# Shaping an antibody Fv against Armadillo

A helical glutamate, flanked by a leucine and a nearby proline, offers a negative charge right beside a nonpolar patch. It marks the site studied here on the Armadillo segment polarity protein of Strongyloidea, whose sequence below may represent a single domain.

Target: MFLCKTHKLLIFFISENNAIIRLINAYNRQDCSTIFVQEQIVTVLSRLAARRYEEALVSQGAVPMLLEMLTVTDTQHSDYCRRIRYKAAVCIGTLAATGVGLKALYVNQGNSGVYVTPKTIQSCCRRNL

Starting Fv: VH: DVQLVESGGGLVQPGGSRKLSCAASGFTFSSYYMHWVRQAPEKGLEWVAYILRNSDVTYYADTVKGRFTISRDNPKNTLFLQMTSLRSEDTAMYYCARVPREPGAFPYLMEVWGAGTTVTVSS VL: DIQLTQSPASLAVSLGQRVTISCRASESVTLADNIYLQWYQQKPGQPPKLLIYAASNLESGVPARFSGSGSGTDFSLNIHPVEEDDIAMYFCQQTKDFPLTFGGGTKLEIK

The two are predicted to dock like this:
């Protein structure tokens, strides 16, 4: 979709209140959420996490999307999926280093389905193989 | 019309097992996050479990961790709750609930609920 | 865990009057600019129905006589004018932190 292809435009909108919500909505739209679009989204979210927007990412609802991206597969686009999984894992790791991010990830001993440890990241990398 | 219908409840002995089903119709089930929530007689609501659109990502309340497993069969439009090691405090009406497709900042909202199915744990 | 305390536990009012139901959180349910506080209606023999999300946003199809307000830890659901169809239990819910938690409920009856 034209909205999802404009990387430069998305960065410009990040300075506005709804930029993160717009990326999440694009991820959830059937006609917009291709593997190519998903890689652009996670790339932007990873850059935001690296620039101290962790609270905004959590408060805008990015955590479920990032957790889904950890498991994305498509046999015809395996290199893209590997990059998406890797970037999602790094972004989650950055969020998990904060109190607000950790609470949103619901990380504790014995909690299945939580992807915030070095073992979780290694498991995601193995699936790339 | 959008509809969620739970089934599989009934009477079970302590320590027993039960698998609940939630049949979805009227929407694209595979596009939605889902919850299980329970309500004990004359008590409030308790969140039980949450699952994303794929079966790999699940969350559980501490009261059910290790005993309950949430899962889904997207081709069959069905959500499941496998319950094991049941206790008397698990006696409740069990509901499935749907999160909005485009949840924005609110990925845990429970916008549509099923009718519920009752599980009674009694010796 | 974030505990939600509702008051009153029950009340009975005349048709057309105003009802205010209170929900108090043990800690803030706000993160950044978002308030993670919802209200649900549960009529007798029915599942809960989402009325309000983010403290004050009416869910689609909910009558305008329902409104929500509050911030921080103190929230209110208002119903005015009360109609017979409003006989129900009302629950608040927080979705800021896991475990997701609900208030104990408020029973509304008509005199």
């Amino acid at each position: 979709m034209f909205l999802c292809k404009t990387h430069k435009l998305l960065i410009f909108f990040i300075s506005e209140n709804n930029a993160i919500i717009r990326l999440i909505n694009a991820y959830n739209r059937q006609d917009c959420s291709t593997i190519f679009v998903q890689e652009q989204i996670v790339t932007v979210l990873s850059r935001l996490a690296a620039r101290r927007y962790e609270e905004a990412l959590v408060s805008q609802g990015a955590v479920p999307m990032l957790l889904e991206m950890l498991t994305v597969t498509d046999t015809q686009h395996s290199d893209y999926c590997r990059r998406i999984r890797y970037k999602a894992a790094v972004c989650i790791g950055t969020l998990a280093a904060t109190g607000v991010g950790l609470k949103a990830l619901y990380v504790n001993q014995g909690n299945s389905g939580v992807y915030v440890t070095p073992k979780t990241i290694q498991s995601c990398c193995r699936r790339n193989l | 019309d959008v509809q969620l219908v739970e089934s599989g409840g009934g009477l079970v002995q302590p320590g027993g097992s039960r698998k609940l089903s939630c049949a979805a119709s009227g929407f694209t089930f595979s596009s939605y996050y889902m919850h299980w929530v329970r309500q004990a007689p004359e008590k409030g609501l308790e969140w039980v479990a949450y699952i994303l659109r794929n079966s790999d990502v699940t969350y559980y309340a501490d009261t059910v961790k290790g005993r309950f497993t949430i899962s889904r069969d997207n081709p069959k439009n069905t959500l499941f709750l496998q319950m094991t090691s049941l206790r008397s405090e698990d006696t409740a009406m069990y509901y499935c609930a749907r999160v909005p497709r485009e949840p924005g900042a609110f990925p845990y909202l429970m916008e549509v609920w099923g009718a519920g199915t009752t599980v009674t744990v009694s010796s | 865990d974030i505990q939600l305390t509702q008051s009153p536990a029950s009340l009975a009012v005349s048709l057309g009057q105003r009802v205010t139901i209170s929900c108090r959180a043990s800690e803030s349910v706000t993160l950044a600019d978002n308030i993670y506080l919802q209200w649900y209606q549960q009529k007798p023999g029915q599942p809960p129905k989402l009325l309000i999300y983010a403290a004050s946003n009416l869910e689609s199809g909910v009558p305008a006589r329902f409104s929500g307000s509050g911030s921080g830890t103190d929230f209110s659901l208002n119903i005015h004018p009360v109609e017979e169809d409003d006989i129900a239990m009302y629950f608040c819910q927080q979705t800021k932190d896991f475990p997701l938690t609900f208030g104990g409920g408020t029973k509304l009856e008509i005199k």

All structures and binding outcomes here are computed predictions, and none comes from an assay. Numbering is sequential along each chain. Binder residues are marked VH or VL, and unmarked residues belong to the target.

Initially, VH Arg53 forms a salt bridge with Glu68, while VH Tyr33 and VH Leu52 rest against Pro64 and Glu68. CDR-L1 gathers around Ser59. Each mutant is built on the baseline, the best design so far.

## Mutant 1: CDR-H2

Relative to the baseline, VH Arg53→Gly + VH Asp56→Arg is predicted to strongly disfavor complex formation. VH Arg53 pairs with Glu68 and hydrogen-bonds to Tyr27 and Asn28, while VH Asp56 lies against Thr71. The mutant cannot be placed reliably, suggesting that the relocated arginine is no substitute.

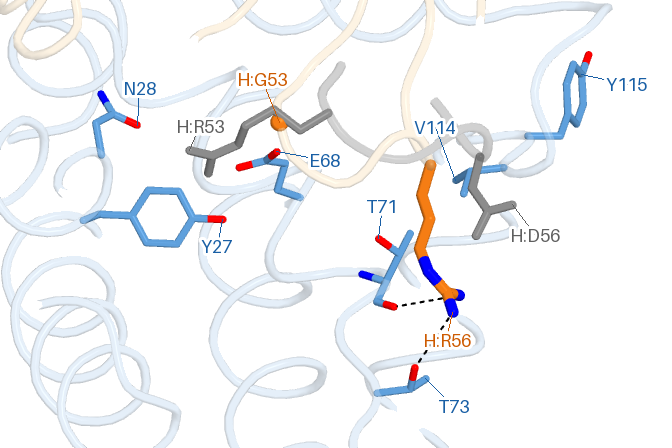
VH Arg53→Gly + VH Asp56→Arg near Tyr27, Glu68 and Thr71, with old side chains gray, new ones orange and target residues blue. Dashes in these pictures mark polar contacts in a single prediction; the text goes by what most predictions agree on, which may be fewer bonds.

## Mutant 2: CDR-L3

The VL Phe98→Leu + VL Pro99→Leu mutant is a much weaker predicted binder than the baseline. VL Phe98 leans on Tyr106, whereas VL Pro99 makes no lasting contact. No dependable complex emerges, perhaps because aromatic packing is lost or the loop needs proline's stiffness.

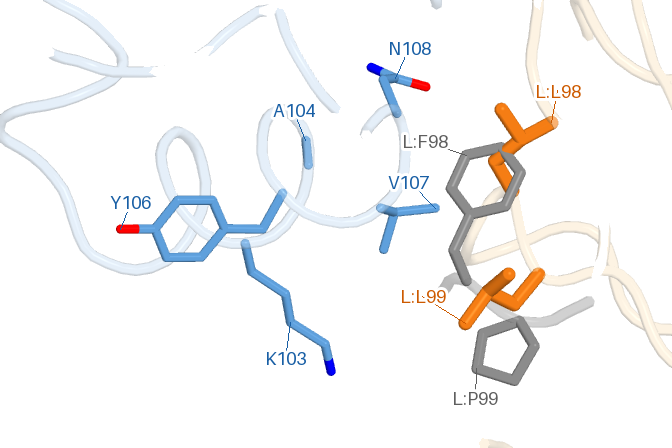
VL Phe98→Leu + VL Pro99→Leu near Lys103 and Tyr106.

## Mutant 3: CDR-H3

Judged against the baseline, VH Arg101→Gln + VH Pro103→Val + VH Gly104→Ala has a firmer modelled hold. The old residues only graze the target. Now VH Gln101 hydrogen-bonds to the Asn28 backbone, VH Val103 rests on Asn28, and VH Ala104 sets its methyl against nonpolar Ile21 and Ile24. The valine and alanine backbones also bond to Asn25. The swaps share the credit and enter the baseline together.

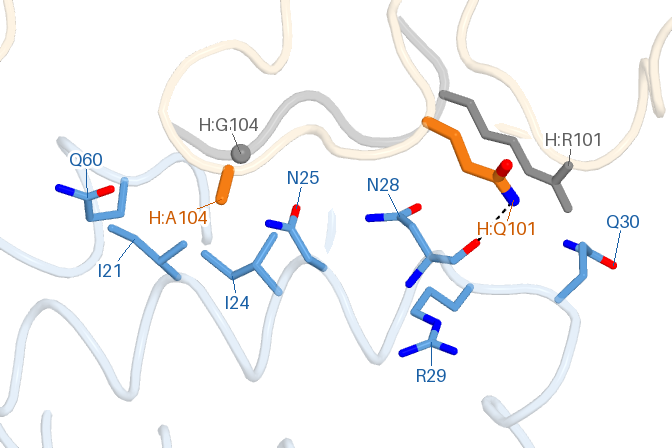
VH Arg101→Gln + VH Gly104→Ala near Ile21, Ile24, Asn25 and Asn28.

## Mutant 4: CDR-H2 and CDR-L1

When you put in VH Tyr50→Val + VH Asp56→Ser + VL Asn34→Ser, predicted affinity falls sharply. VH Tyr50 skims Pro64, VH Asp56 meets Thr71, and VL Asn34 hydrogen-bonds to the Ser59 backbone. Every replacement is smaller, but without a trustworthy structure the cause remains open.

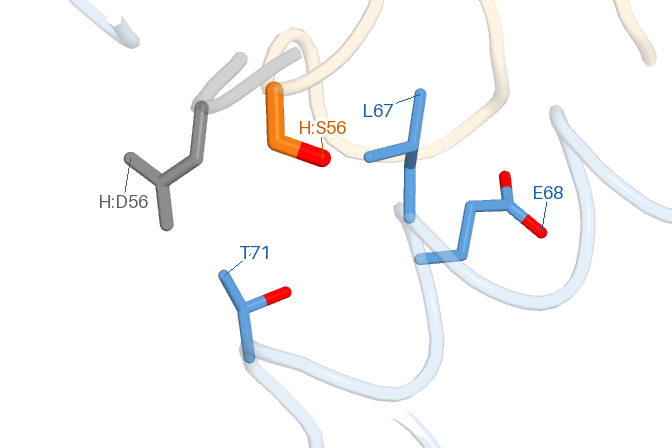
VH Asp56→Ser near Leu67, Glu68 and Thr71.

## Mutant 5: CDR-H2 and CDR-H3

Per the model, VH Asn54→Ser + VH Tyr108→Phe probably lowers affinity greatly. VH Asn54 hydrogen-bonds to Thr71, and VH Tyr108 covers Pro64. The mutant finds no convincing fit. Serine may be too short, or the tyrosine hydroxyl may help organize the loop.

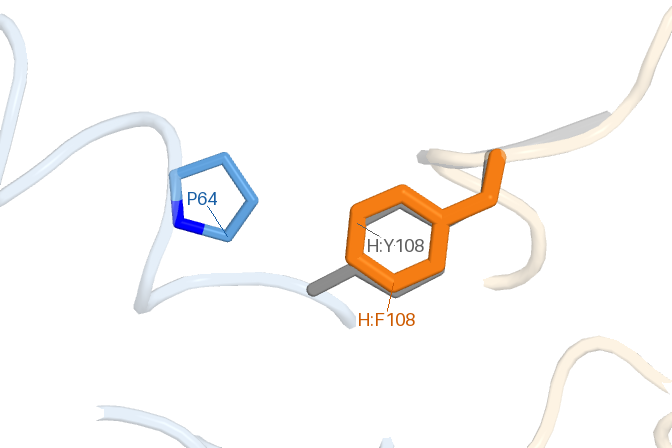
VH Tyr108→Phe beside Pro64, overlaid on the baseline pose.

## Mutant 6: CDR-H3

If you make VH Gln101→Leu, computed binding goes far down. Glutamine touches Asn28 and hydrogen-bonds to its backbone, which leucine's side chain cannot do. A nonpolar group probably suits this polar spot poorly: the earlier arginine allows a defined complex even without that bond, whereas leucine does not.

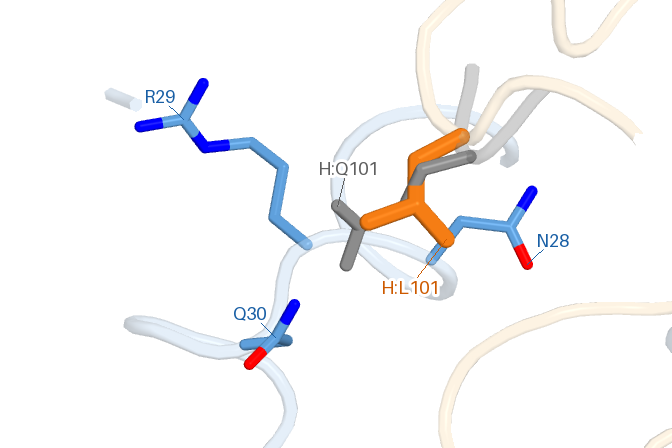
VH Gln101→Leu near Asn28, Arg29 and Gln30.

## Mutant 7: CDR-H3

Relative to the baseline, VH Ala105→Gly is predicted to favor complex formation. Glycine keeps the backbone-to-backbone hydrogen bond with Gln60 and bonds further to that residue through its main chain. Elsewhere, the VL Leu31 backbone gains a bond to Ser59. Removing the methyl plausibly lets the loop settle better, and the swap is kept.

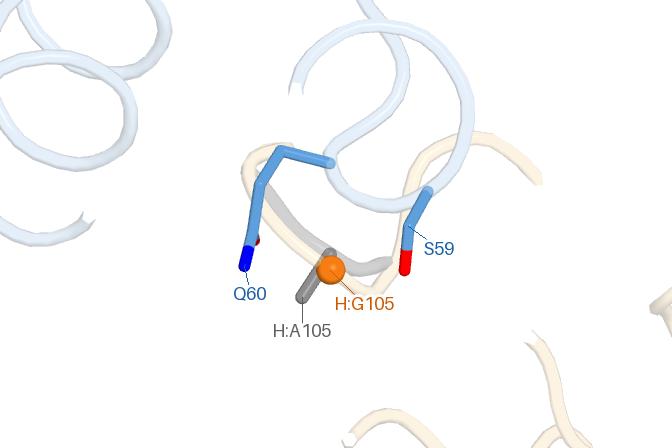
VH Ala105→Gly beside Ser59 and Gln60.

## Mutant 8: CDR-H2 and CDR-H3

The VH Arg53→Tyr + VH Pro107→His mutant is expected to bind far more weakly than the baseline. Tyrosine cannot reproduce the salt bridge to Glu68, and histidine may crowd Gly61, where the proline sits. Both are inferences, since the bound arrangement is uncertain.

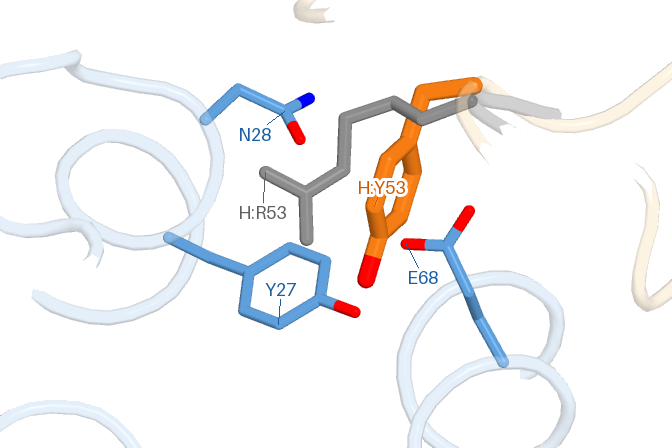
VH Arg53→Tyr near Tyr27, Asn28 and Glu68, overlaid on the baseline pose.

## Mutant 9: CDR-H2 and CDR-H3

Against the baseline, the modelled hold of VH Asp56→Gly + VH Ala104→Arg is much looser. VH Gly56 trades contact with Thr71 for a backbone bond to Val114. VH Arg104 merely brushes Ile21 and Asn25, giving up alanine's packing and backbone bond. A long, charged side chain probably fits the isoleucine patch badly, though the glycine may contribute.

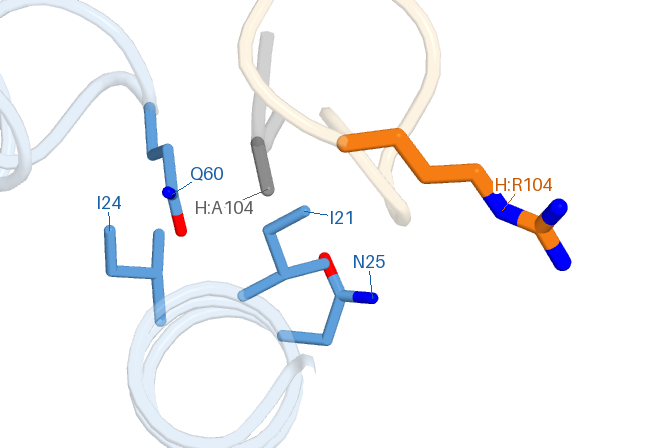
VH Ala104→Arg near Ile21, Ile24 and Asn25.

## Mutant 10: CDR-H2 and CDR-L1

When you introduce VH Leu52→Arg + VH Arg53→Tyr + VL Leu31→Ser, predicted affinity drops steeply. VH Leu52 lies against Pro64 and Glu68, and VL Leu31 nestles among Glu55, Val58, Ser59 and Val100. Both turn polar just as Glu68 loses its salt-bridge partner, which may explain why no reliable complex appears.

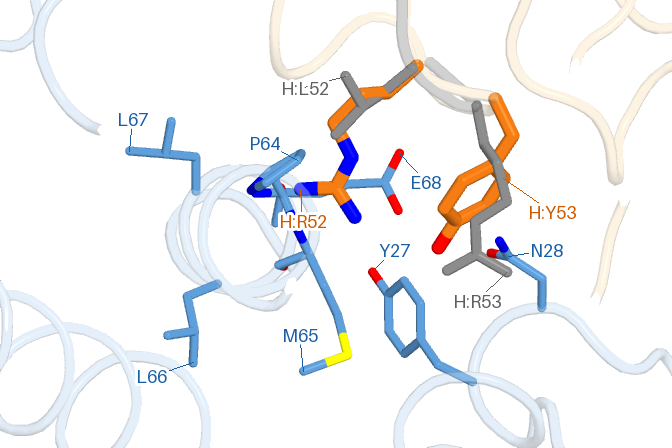
VH Leu52→Arg + VH Arg53→Tyr near Tyr27, Pro64 and Glu68, overlaid on the baseline pose.

## Mutant 11: CDR-H1, CDR-H2 and CDR-L1

Per the model, VH Tyr33→Phe + VH Arg53→Ile + VL Tyr36→His probably cuts affinity severely. In the baseline, VH Tyr33 touches Asn28, VH Arg53 links Tyr27 and Asn28 with Glu68, and VL Tyr36 bonds to Ser59. The mutant's placement is unresolved. Isoleucine, with neither charge nor side-chain hydrogen bonding, is a plausible but unproven cause.

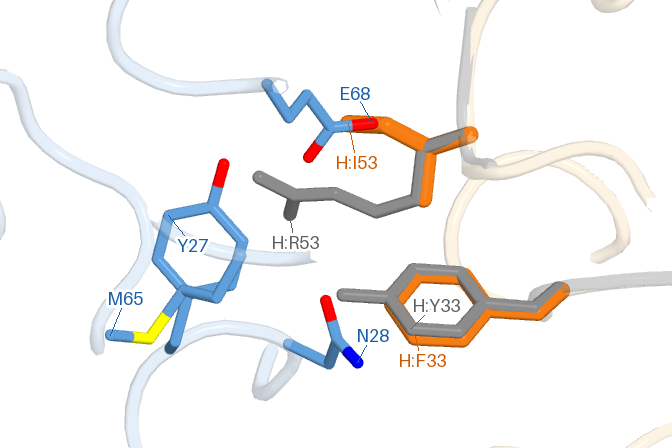
VH Tyr33→Phe + VH Arg53→Ile near Tyr27, Asn28 and Glu68, overlaid on the baseline pose.

## Mutant 12: CDR-H3 and CDR-L1

If you make VH Glu102→Asp + VL Tyr36→His, computed binding goes up. The shorter acid stays against Asn25 and gains a salt bridge with Arg29. Histidine still touches and hydrogen-bonds to Ser59, although the bond to its backbone disappears. Both swaps are kept, and the histidine alone now seems unlikely to explain mutant 11.

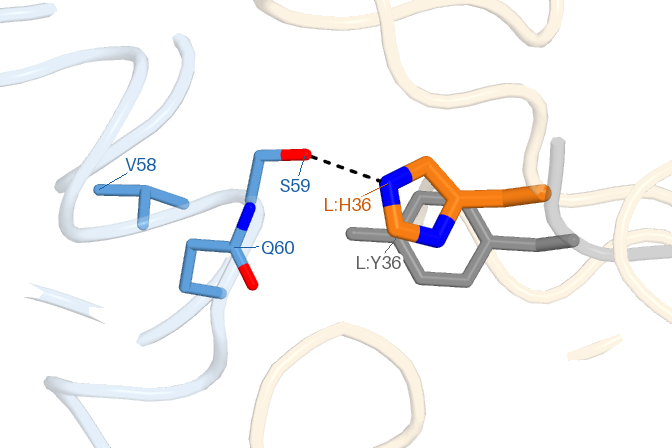
VL Tyr36→His beside Val58, Ser59 and Gln60.

## Mutant 13: CDR-H2 and CDR-H3

Relative to the baseline, VH Asn54→Thr + VH Tyr108→Met is predicted to heavily disfavor complex formation. VH Asn54 only skims Glu68 and Thr71 here, while VH Tyr108 covers Pro64. Neither replacement keeps a stable contact. Aromatic rings stack well on proline, but mutant 5 retains the ring and also suffers, so the hydroxyl or the asparagine may matter.

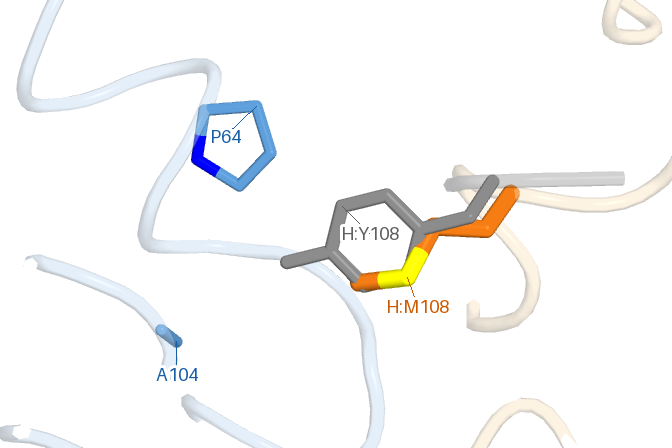
VH Tyr108→Met near the target's Pro64 and Ala104.

## Mutant 14: CDR-H2

The VH Arg53→Asp + VH Asn54→Thr + VH Tyr59→Ile mutant is a far weaker predicted binder than the baseline. No credible binding mode emerges. Aspartate probably repels Glu68, which arginine attracts. Isoleucine is also unlikely to replace VH Tyr59, which lies across Leu67, Tyr106 and Val107 and bonds to the backbone of the target's Ala104.

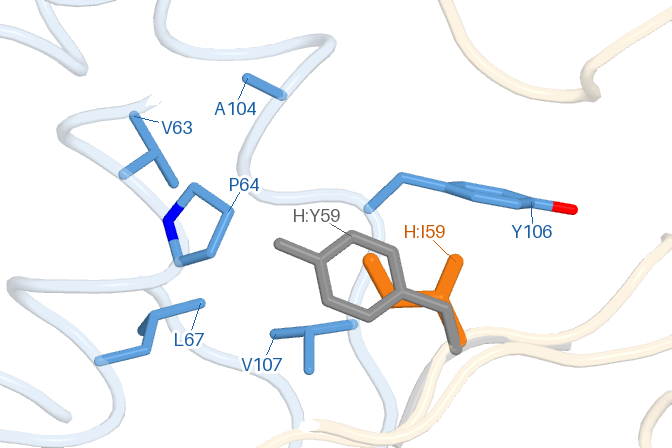
VH Tyr59→Ile near Leu67, Tyr106 and Val107, overlaid on the baseline pose.

## Mutant 15: CDR-H2

Judged against the baseline, the computed hold of VH Asp56→Ser + VH Thr58→Ala is firmer. Local contacts do not explain it: the aspartate only grazes Thr71, the threonine's backbone bond to Asn108 is lost, and both replacements touch lightly. However, VH Leu52 gains contact with Leu67 and VH Asn54 bonds to Thr71, suggesting a better-seated loop. Both swaps carry forward.

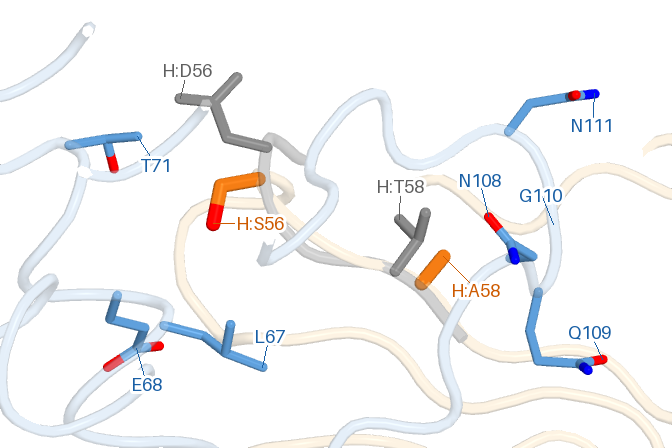
VH Asp56→Ser + VH Thr58→Ala near Leu67, Thr71, Asn108 and Gln109.

## Mutant 16: CDR-H1

When you put in VH Thr28→Phe + VH Ser31→Phe, predicted affinity falls. VH Thr28 brushes Gln30, and VH Ser31 hydrogen-bonds to it. Afterwards, VH Phe28 has no consistent partner and VH Phe31 scarcely reaches Asn28. The rings apparently sacrifice a polar bond without gaining useful packing.

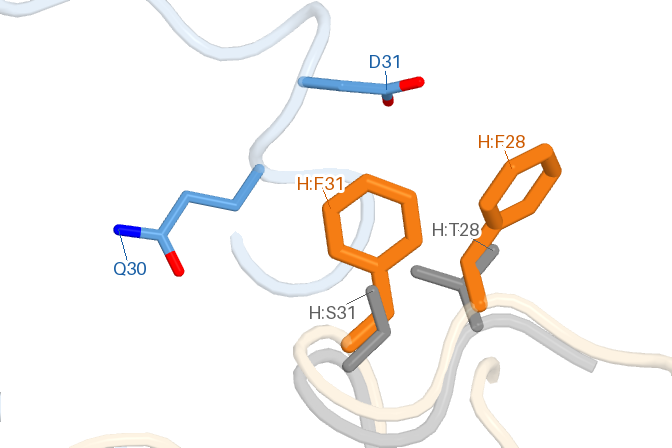
VH Thr28→Phe + VH Ser31→Phe near Gln30 and Asp31.

## Mutant 17: CDR-H3

Per the model, VH Gln101→Asp + VH Gly105→Ala probably lowers affinity substantially. Aspartate, shorter and lacking an amide donor, loses the bond to the Asn28 backbone. Alanine reverses mutant 7, touching Gln60 but forfeiting glycine's extra bonding. Both may contribute, and the baseline stands.

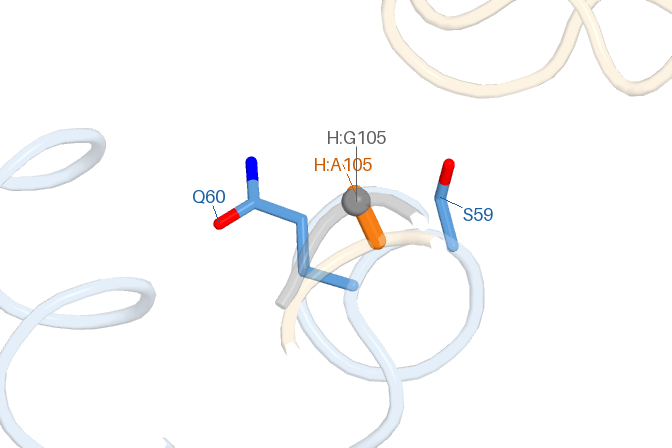
VH Gly105→Ala beside Ser59 and Gln60.

## What the predictions favor

The best design combines mutants 3, 7, 12 and 15. It has a confidently modelled interface and is predicted to bind far better than the starting Fv.

Final Fv: VH: DVQLVESGGGLVQPGGSRKLSCAASGFTFSSYYMHWVRQAPEKGLEWVAYILRNSSVAYYADTVKGRFTISRDNPKNTLFLQMTSLRSEDTAMYYCARVPQDVAGFPYLMEVWGAGTTVTVSS VL: DIQLTQSPASLAVSLGQRVTISCRASESVTLADNIHLQWYQQKPGQPPKLLIYAASNLESGVPARFSGSGSGTDFSLNIHPVEEDDIAMYFCQQTKDFPLTFGGGTKLEIK

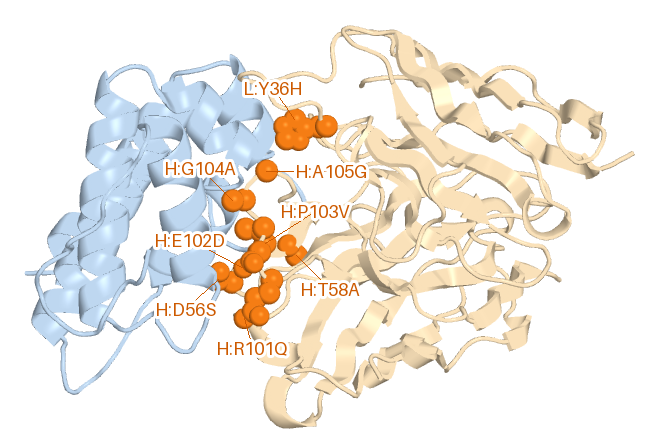
The final complex, with the target pale blue, the binder pale orange and changed side chains as orange spheres.

Around Glu68, the predictions favor a long, positive side chain, VH Arg53, with VH Tyr33, VH Leu52 and VH Tyr108 covering Pro64. Every mutant lacking that arginine fares far worse, although each carries other swaps too. Aromatic VH Tyr59 and VL Phe98 meet Tyr106, while nonpolar VL Leu31 and polar VL Asn34 and VL His36 surround Ser59.

In CDR-H3, they favor an amide at VH 101 for the Asn28 backbone, a short acid at VH 102 for Arg29, compact nonpolar residues at VH 103 and VH 104, and glycine at VH 105 against Gln60. They argue against leucine at VH 101 and, less directly, against charged bulk beside Ile21 and Ile24 or nonpolar rings in place of the small polar residues facing Gln30.